Nanobody design against small ribosomal subunit protein bS6 from Anaerolineae

Target sequence: MRTYELTFIVATDVNEEELNGVVSQVQGWVEESSGKVVKTDHWGRRRLAYSIAEFNEGHYVSLDCELEQKALPELERNLKLAAHMLRYLLIRVGE

Starting nanobody, numbered sequentially along the chain: QVQLVESGGGLVQPGRSLRLSCAASGYTKLNPYEAWYRQAPGKQRELVASIEDDGDTKYADSVKGRFTISRDNGKNTVYLQMNSLKPEDTAVYYCNVAFPTYWGQGTQVTVSS

The predicted pose of the binder on its target:
Amino acid sequence: MRTYELTFIVATDVNEEELNGVVSQVQGWVEESSGKVVKTDHWGRRRLAYSIAEFNEGHYVSLDCELEQKALPELERNLKLAAHMLRYLLIRVGE
Amino acid sequence: QVQLVESGGGLVQPGRSLRLSCAASGYTKLNPYEAWYRQAPGKQRELVASIEDDGDTKYADSVKGRFTISRDNGKNTVYLQMNSLKPEDTAVYYCNVAFPTYWGQGTQVTVSS
């Protein structure tokens, strides 16, 4: 198990229910990979540094996760194909 | 700890060049995205240049053709080559390399005759 921080940006054309659905789906992918979601932070709507797919804002959400390194390829595959996902950033924290 | 350290700023005459560096540590990026921002006194922080994980780059209109962003994933470092500098480029320059929420302390660039 290693510590990861996953930040993702959800399109602002979704309603609150759809936003919560995207967040739950991402949490589920972590847990399906025998990982653990330690913390979920909603940062709210924030301006993007530049437009992504005609959006000037996004819903920023971050997860603090514990994952096995072997789980990362499938997790990233799911993130790249996720509906309403504008961008994700995944880092391994620490050494 | 996640750390970002900008360097390479300074005082230069108009028309000269500077190369900024941003060294990152305390994490490993799995899908890199890096950007340079700048903030002049009394103004909002603005995007200068960005580079995507696939290498696609974007630039503010005011710097197109003069500035180039690049990165070295092996060194966990991103660069901003600034050519043909103008007084209007005077600002504190910040890098953003891991998440939109991680920033360095900035490096001052002053372009003055």

All structures and outcomes here come from a computer model's assessment of the interface, not from an experiment.

1. How does N31Y + F99M compare with the starting design, the first template? Prediction: The candidate comes out behind, with no reliable pose. In the template, CDR1 Asn31 hydrogen-bonds to the backbone of target Tyr88 and Leu90, while CDR3 Phe99 only grazes target Thr7. Tyrosine may be unable to reproduce those bonds, but the pair does not isolate either replacement.

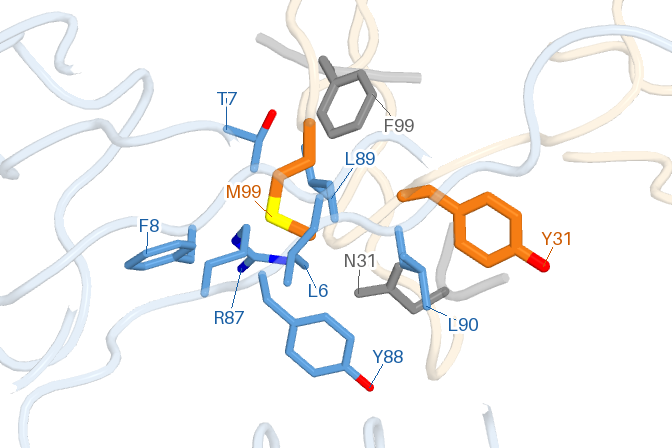
N31Y + F99M laid onto the template's pose near target Thr7, Tyr88 and Leu90, with old side chains gray, new ones orange and target residues blue. Only one of the repeated predictions is pictured each time, with dashes for its possible hydrogen bonds; some don't hold up in repeat predictions, and the text doesn't count them.

2. What does T101A do in CDR3? Prediction: The effect is negative, and the model cannot place the nanobody with confidence. Thr101 has no persistent contact with the target, so contacts do not explain the loss.

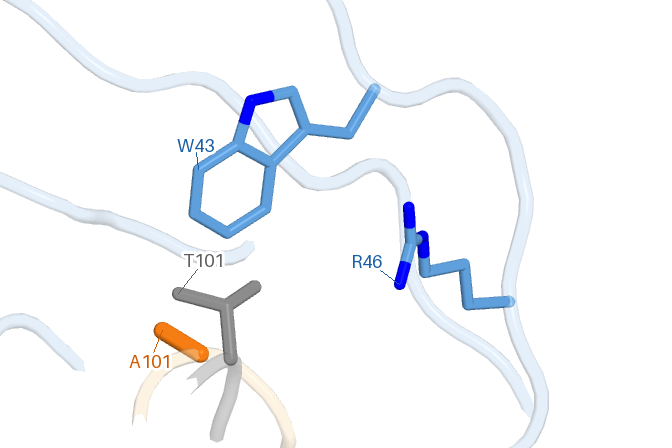
T101A near target Trp43 and Arg46.

3. What follows from Y33D in CDR1? Prediction: The candidate is about level, and the template stays. Tyr33 rests against target Tyr50 and Arg87, whereas Asp33 hydrogen-bonds to the first and forms a salt bridge with the second. The pose shifts, however, and binder Gly26 and Thr28 lose their backbone bonds to the target, which may cancel the gain.

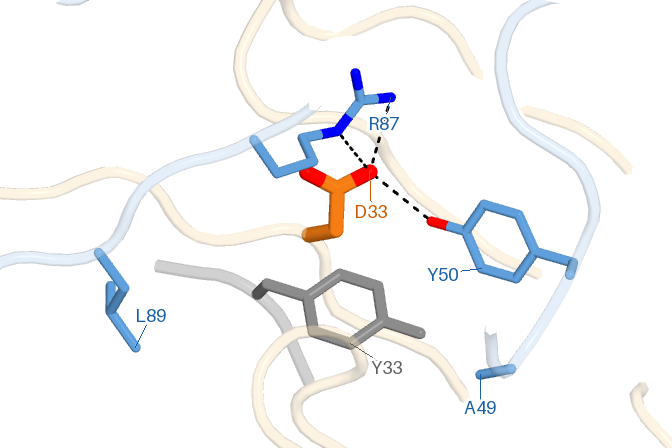
Y33D with target Tyr50 and Arg87.

4. How does G26S + T28D fare in CDR1? Prediction: It comes out behind, without a dependable pose. Binder Gly26 and Thr28 make backbone hydrogen bonds with target Gly94 and Arg92, respectively. New side chains could disturb this pairing by changing the loop's preferred shape, though neither replacement can be singled out.

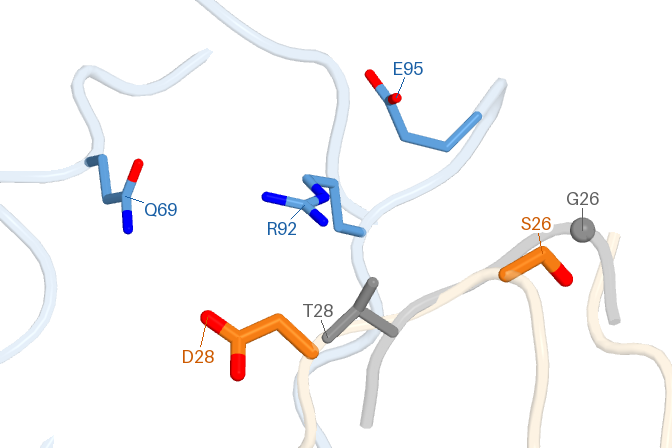
G26S + T28D near target Arg92 and Glu95.

5. And T28V alone? Prediction: The effect is negative, and no convincing pose emerges. Besides its backbone bond, binder Thr28 leans on target Arg92. Valine has nearly the same shape but a methyl in place of the hydroxyl, suggesting that a small, neutral polar group suits this spot.

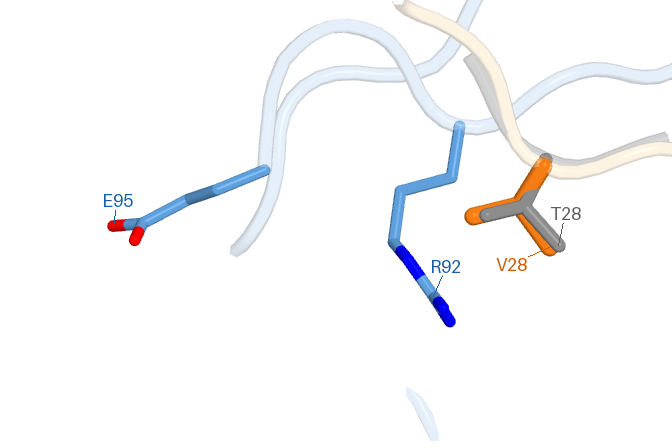
T28V laid onto the template's pose near target Arg92 and Glu95.

6. What happens with L30F in CDR1? Prediction: The candidate falls behind, its placement uncertain. Leu30 nestles against target Tyr4 and Leu90 and shares a backbone hydrogen bond with the latter. A rigid, larger ring may not fit while that bond holds.

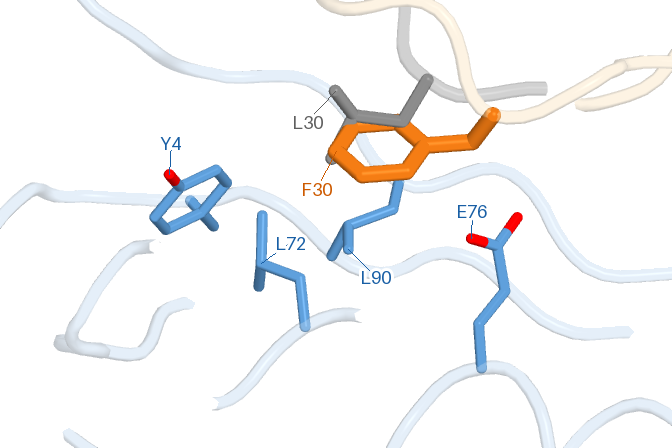
L30F with target Tyr4, Leu72, Glu76 and Leu90.

7. What is the effect of K29F in CDR1? Prediction: It is positive, and this candidate becomes the template. Lys29 only brushes target Leu90 and Ile91, while Phe29 lies against target Leu89 and Ile91, a nonpolar strand surface that plausibly prefers a ring to a charge. The pose also shifts: binder Tyr27 reaches target Val93, and binder Phe99 reaches target Leu48 and Tyr50. Some contacts go, including the hydrogen bond from binder Tyr102 to target Glu5.

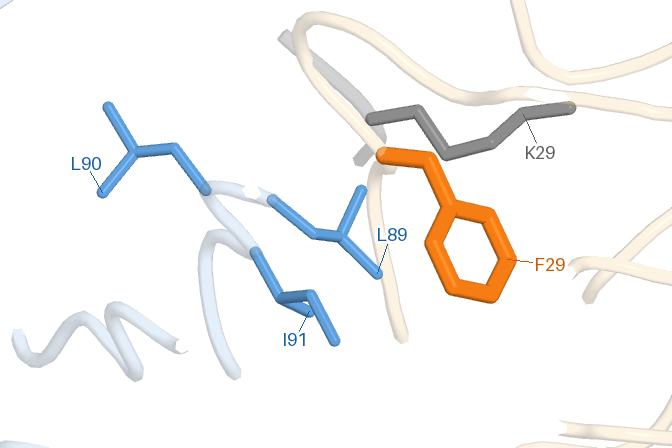
K29F with target Leu89, Leu90 and Ile91.

8. With Phe29 in place, how does G26K + F99M do? Prediction: The pair comes out behind. Binder Lys26 keeps the backbone bond to target Gly94. Phe99 had covered target Ile9, Leu48, Ala49, Tyr50, Ile52 and Arg87; Met99 retains only Ile9 and Arg87, turning to target Thr7 and Leu89. Leaving the target's loop may be costly, but either replacement could be responsible.

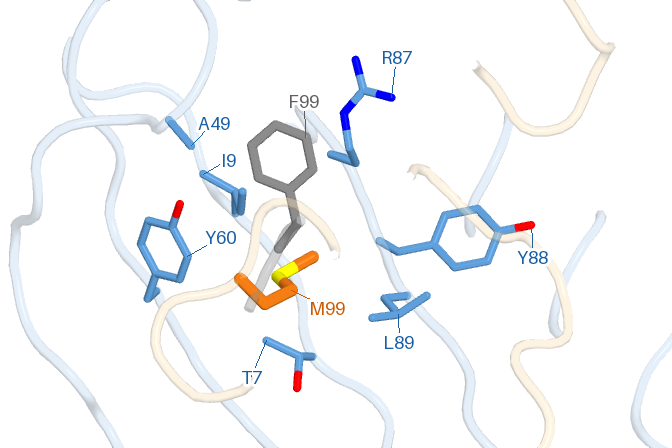
F99M with target Thr7, Ile9, Arg87 and Leu89.

9. What does N31Y do by itself? Prediction: The effect is strongly negative, with no trustworthy pose. Binder Asn31 sits against target Tyr88 and Leu89 and bonds to the backbone of Tyr88 and Leu90. Its short amide can both donate and accept hydrogen bonds at close range, a role that a bulky phenol probably cannot fill.

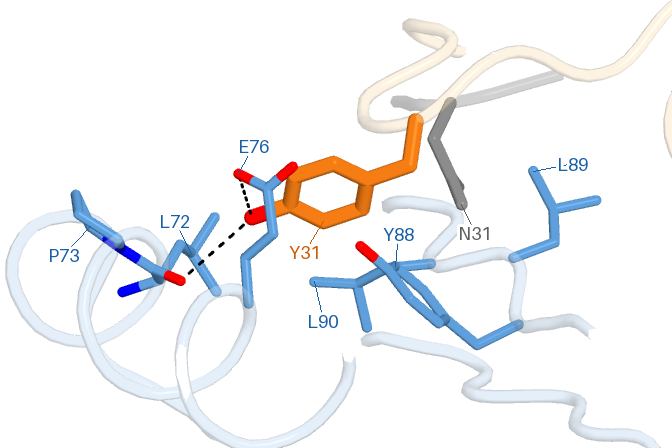
N31Y with target Tyr88, Leu89 and Leu90.

10. How does A98G in CDR3 compare? Prediction: It comes out behind. Ala98 and Gly98 both merely skim the target, but neighbouring Phe99 moves off target Leu48, Tyr50 and Ile52 toward Thr7 and Tyr60. The alanine may help hold CDR3 in a shape that presents residue 99 to the target's loop.

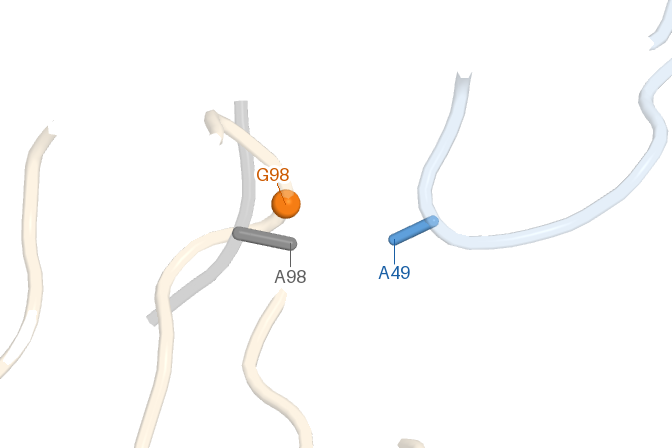
A98G near target Ala49.

11. What results from Y27E in CDR1? Prediction: The candidate lands far behind and has no settled pose. Tyr27 covers target Ile91 and Val93. Glutamate offers less nonpolar surface and brings a charge that is probably unwelcome on this hydrophobic patch.

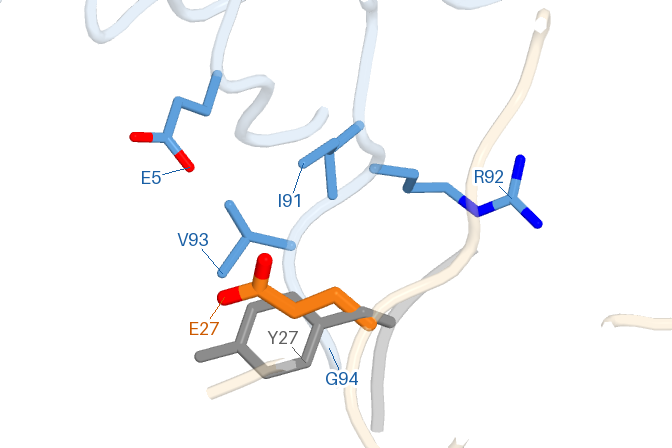
Y27E with target Ile91 and Val93.

12. What about P100V in CDR3? Prediction: The effect is large and negative, and the pose becomes unreliable. Pro100 fits against target Thr7, Trp43 and Leu89. Valine is also nonpolar, so the cause may be its branched shape or different backbone preferences.

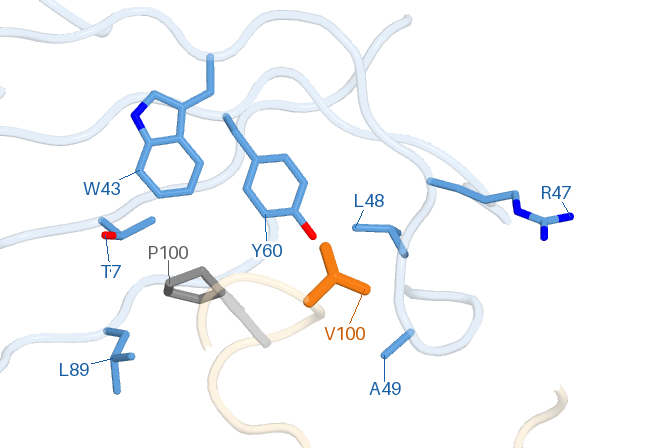
P100V with target Thr7, Trp43 and Leu89.

13. Where does G26K + N31Y stand? Prediction: Far behind the template, with no credible pose. Binder Gly26 and Asn31 both bond to the target's backbone in the template. N31Y alone already causes a large drop, so this result says little about Lys26.

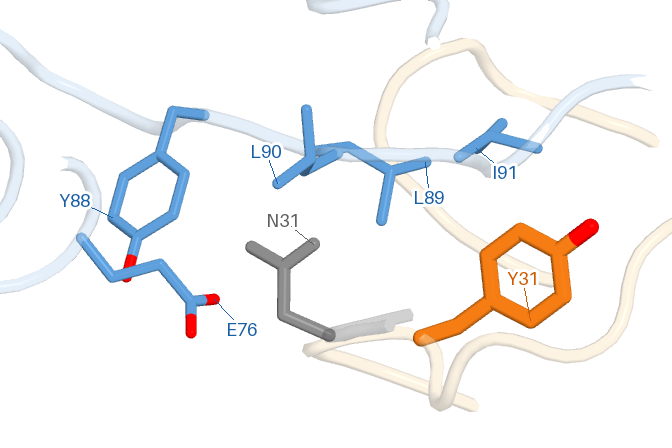
N31Y with target Tyr88, Leu89 and Leu90.

14. How does Y33D + F99M fare? Prediction: The candidate comes out ahead and becomes the template, keeping Phe29. Binder Tyr33 only rested on target Tyr50; Asp33 hydrogen-bonds to it and adds a salt bridge to target Arg87. Binder Met99 gives up Arg87 but keeps target Ile9, Leu48, Ala49, Tyr50 and Ile52. The two may divide the work, with acid meeting arginine and methionine covering the hydrophobic patch. Neither is tried alone on this template, so the credit belongs to the pair.

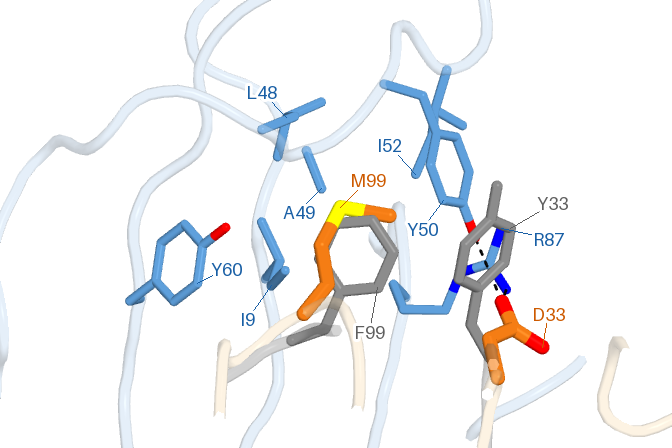
Y33D + F99M with target Ile9, Leu48, Tyr50, Ile52 and Arg87.

15. What does A98G + P100G do to CDR3? Prediction: There is little change, and the template stays. Residue 98 remains marginal at the interface. Gly100 gives up proline's contacts with target Thr7, Trp43, Tyr60 and Leu89, but its backbone bonds to target Arg46. Binder Asp33 loses its bond to target Tyr50, while framework Tyr37 gains one to the backbone of target Ala49. Gains and losses appear to balance.

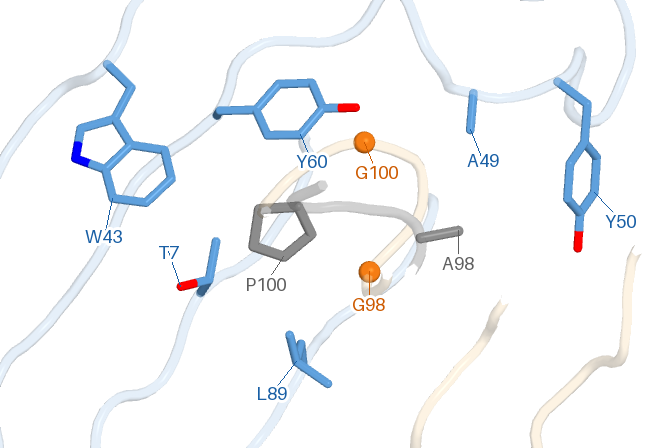
A98G + P100G with target Thr7, Trp43, Tyr60 and Leu89.

16. What is the effect of L30V? Prediction: It is strongly negative. Binder Val30 keeps its backbone bond and contact with target Leu90 but no longer reaches target Tyr4 or Arg92. Neighbouring Asn31 loses its hold on target Tyr88 and Leu89, and new polar contacts with target Glu76 and Lys80 do not make up the difference. Valine seems too short for this site.

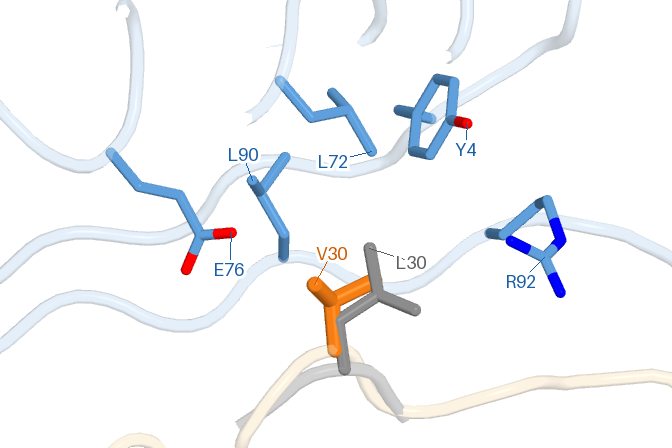
L30V with target Tyr4, Leu90 and Arg92.

The best design is candidate 14, carrying K29F + Y33D + F99M. It comes out far ahead of the start in the prediction, with moderate confidence in its interface.

Final sequence: QVQLVESGGGLVQPGRSLRLSCAASGYTFLNPDEAWYRQAPGKQRELVASIEDDGDTKYADSVKGRFTISRDNGKNTVYLQMNSLKPEDTAVYYCNVAMPTYWGQGTQVTVSS

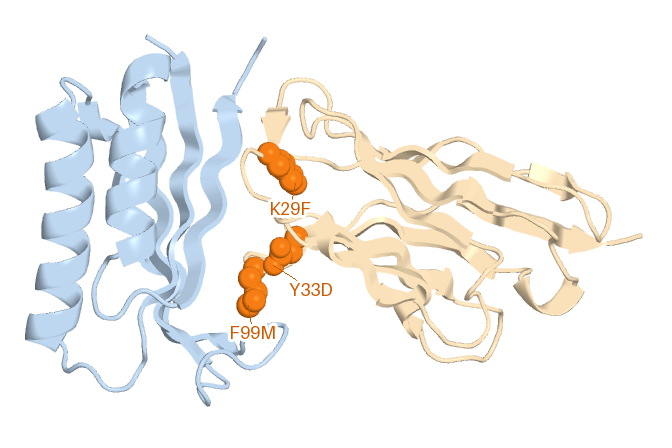
The final complex, with the target pale blue, the binder pale orange and side chains that differ from the start as orange spheres.

The predictions favor a binder whose CDR1 runs along the target from Tyr88 to Gly94, held by backbone hydrogen bonds from binder Gly26, Thr28 and Leu30. They favor aromatic rings at binder positions 27 and 29 over target Ile91, threonine at 28, a leucine-sized side chain at 30 against target Tyr4 and Leu90, and a short amide at 31 to reach the target's backbone.

Around target Tyr50, they favor aspartate at binder position 33, facing target Arg87, together with methionine at 99 over target Ile9, Leu48 and Ile52. Pro100 suits the surface by target Trp43, although glycines at both 98 and 100 do about as well.

The predictions argue against charge at binder positions 27 and 29, valine at 28 or 100, phenylalanine or valine at 30, and tyrosine at 31. They also discourage A98G alone and T101A, even though those positions have little direct contact with the target.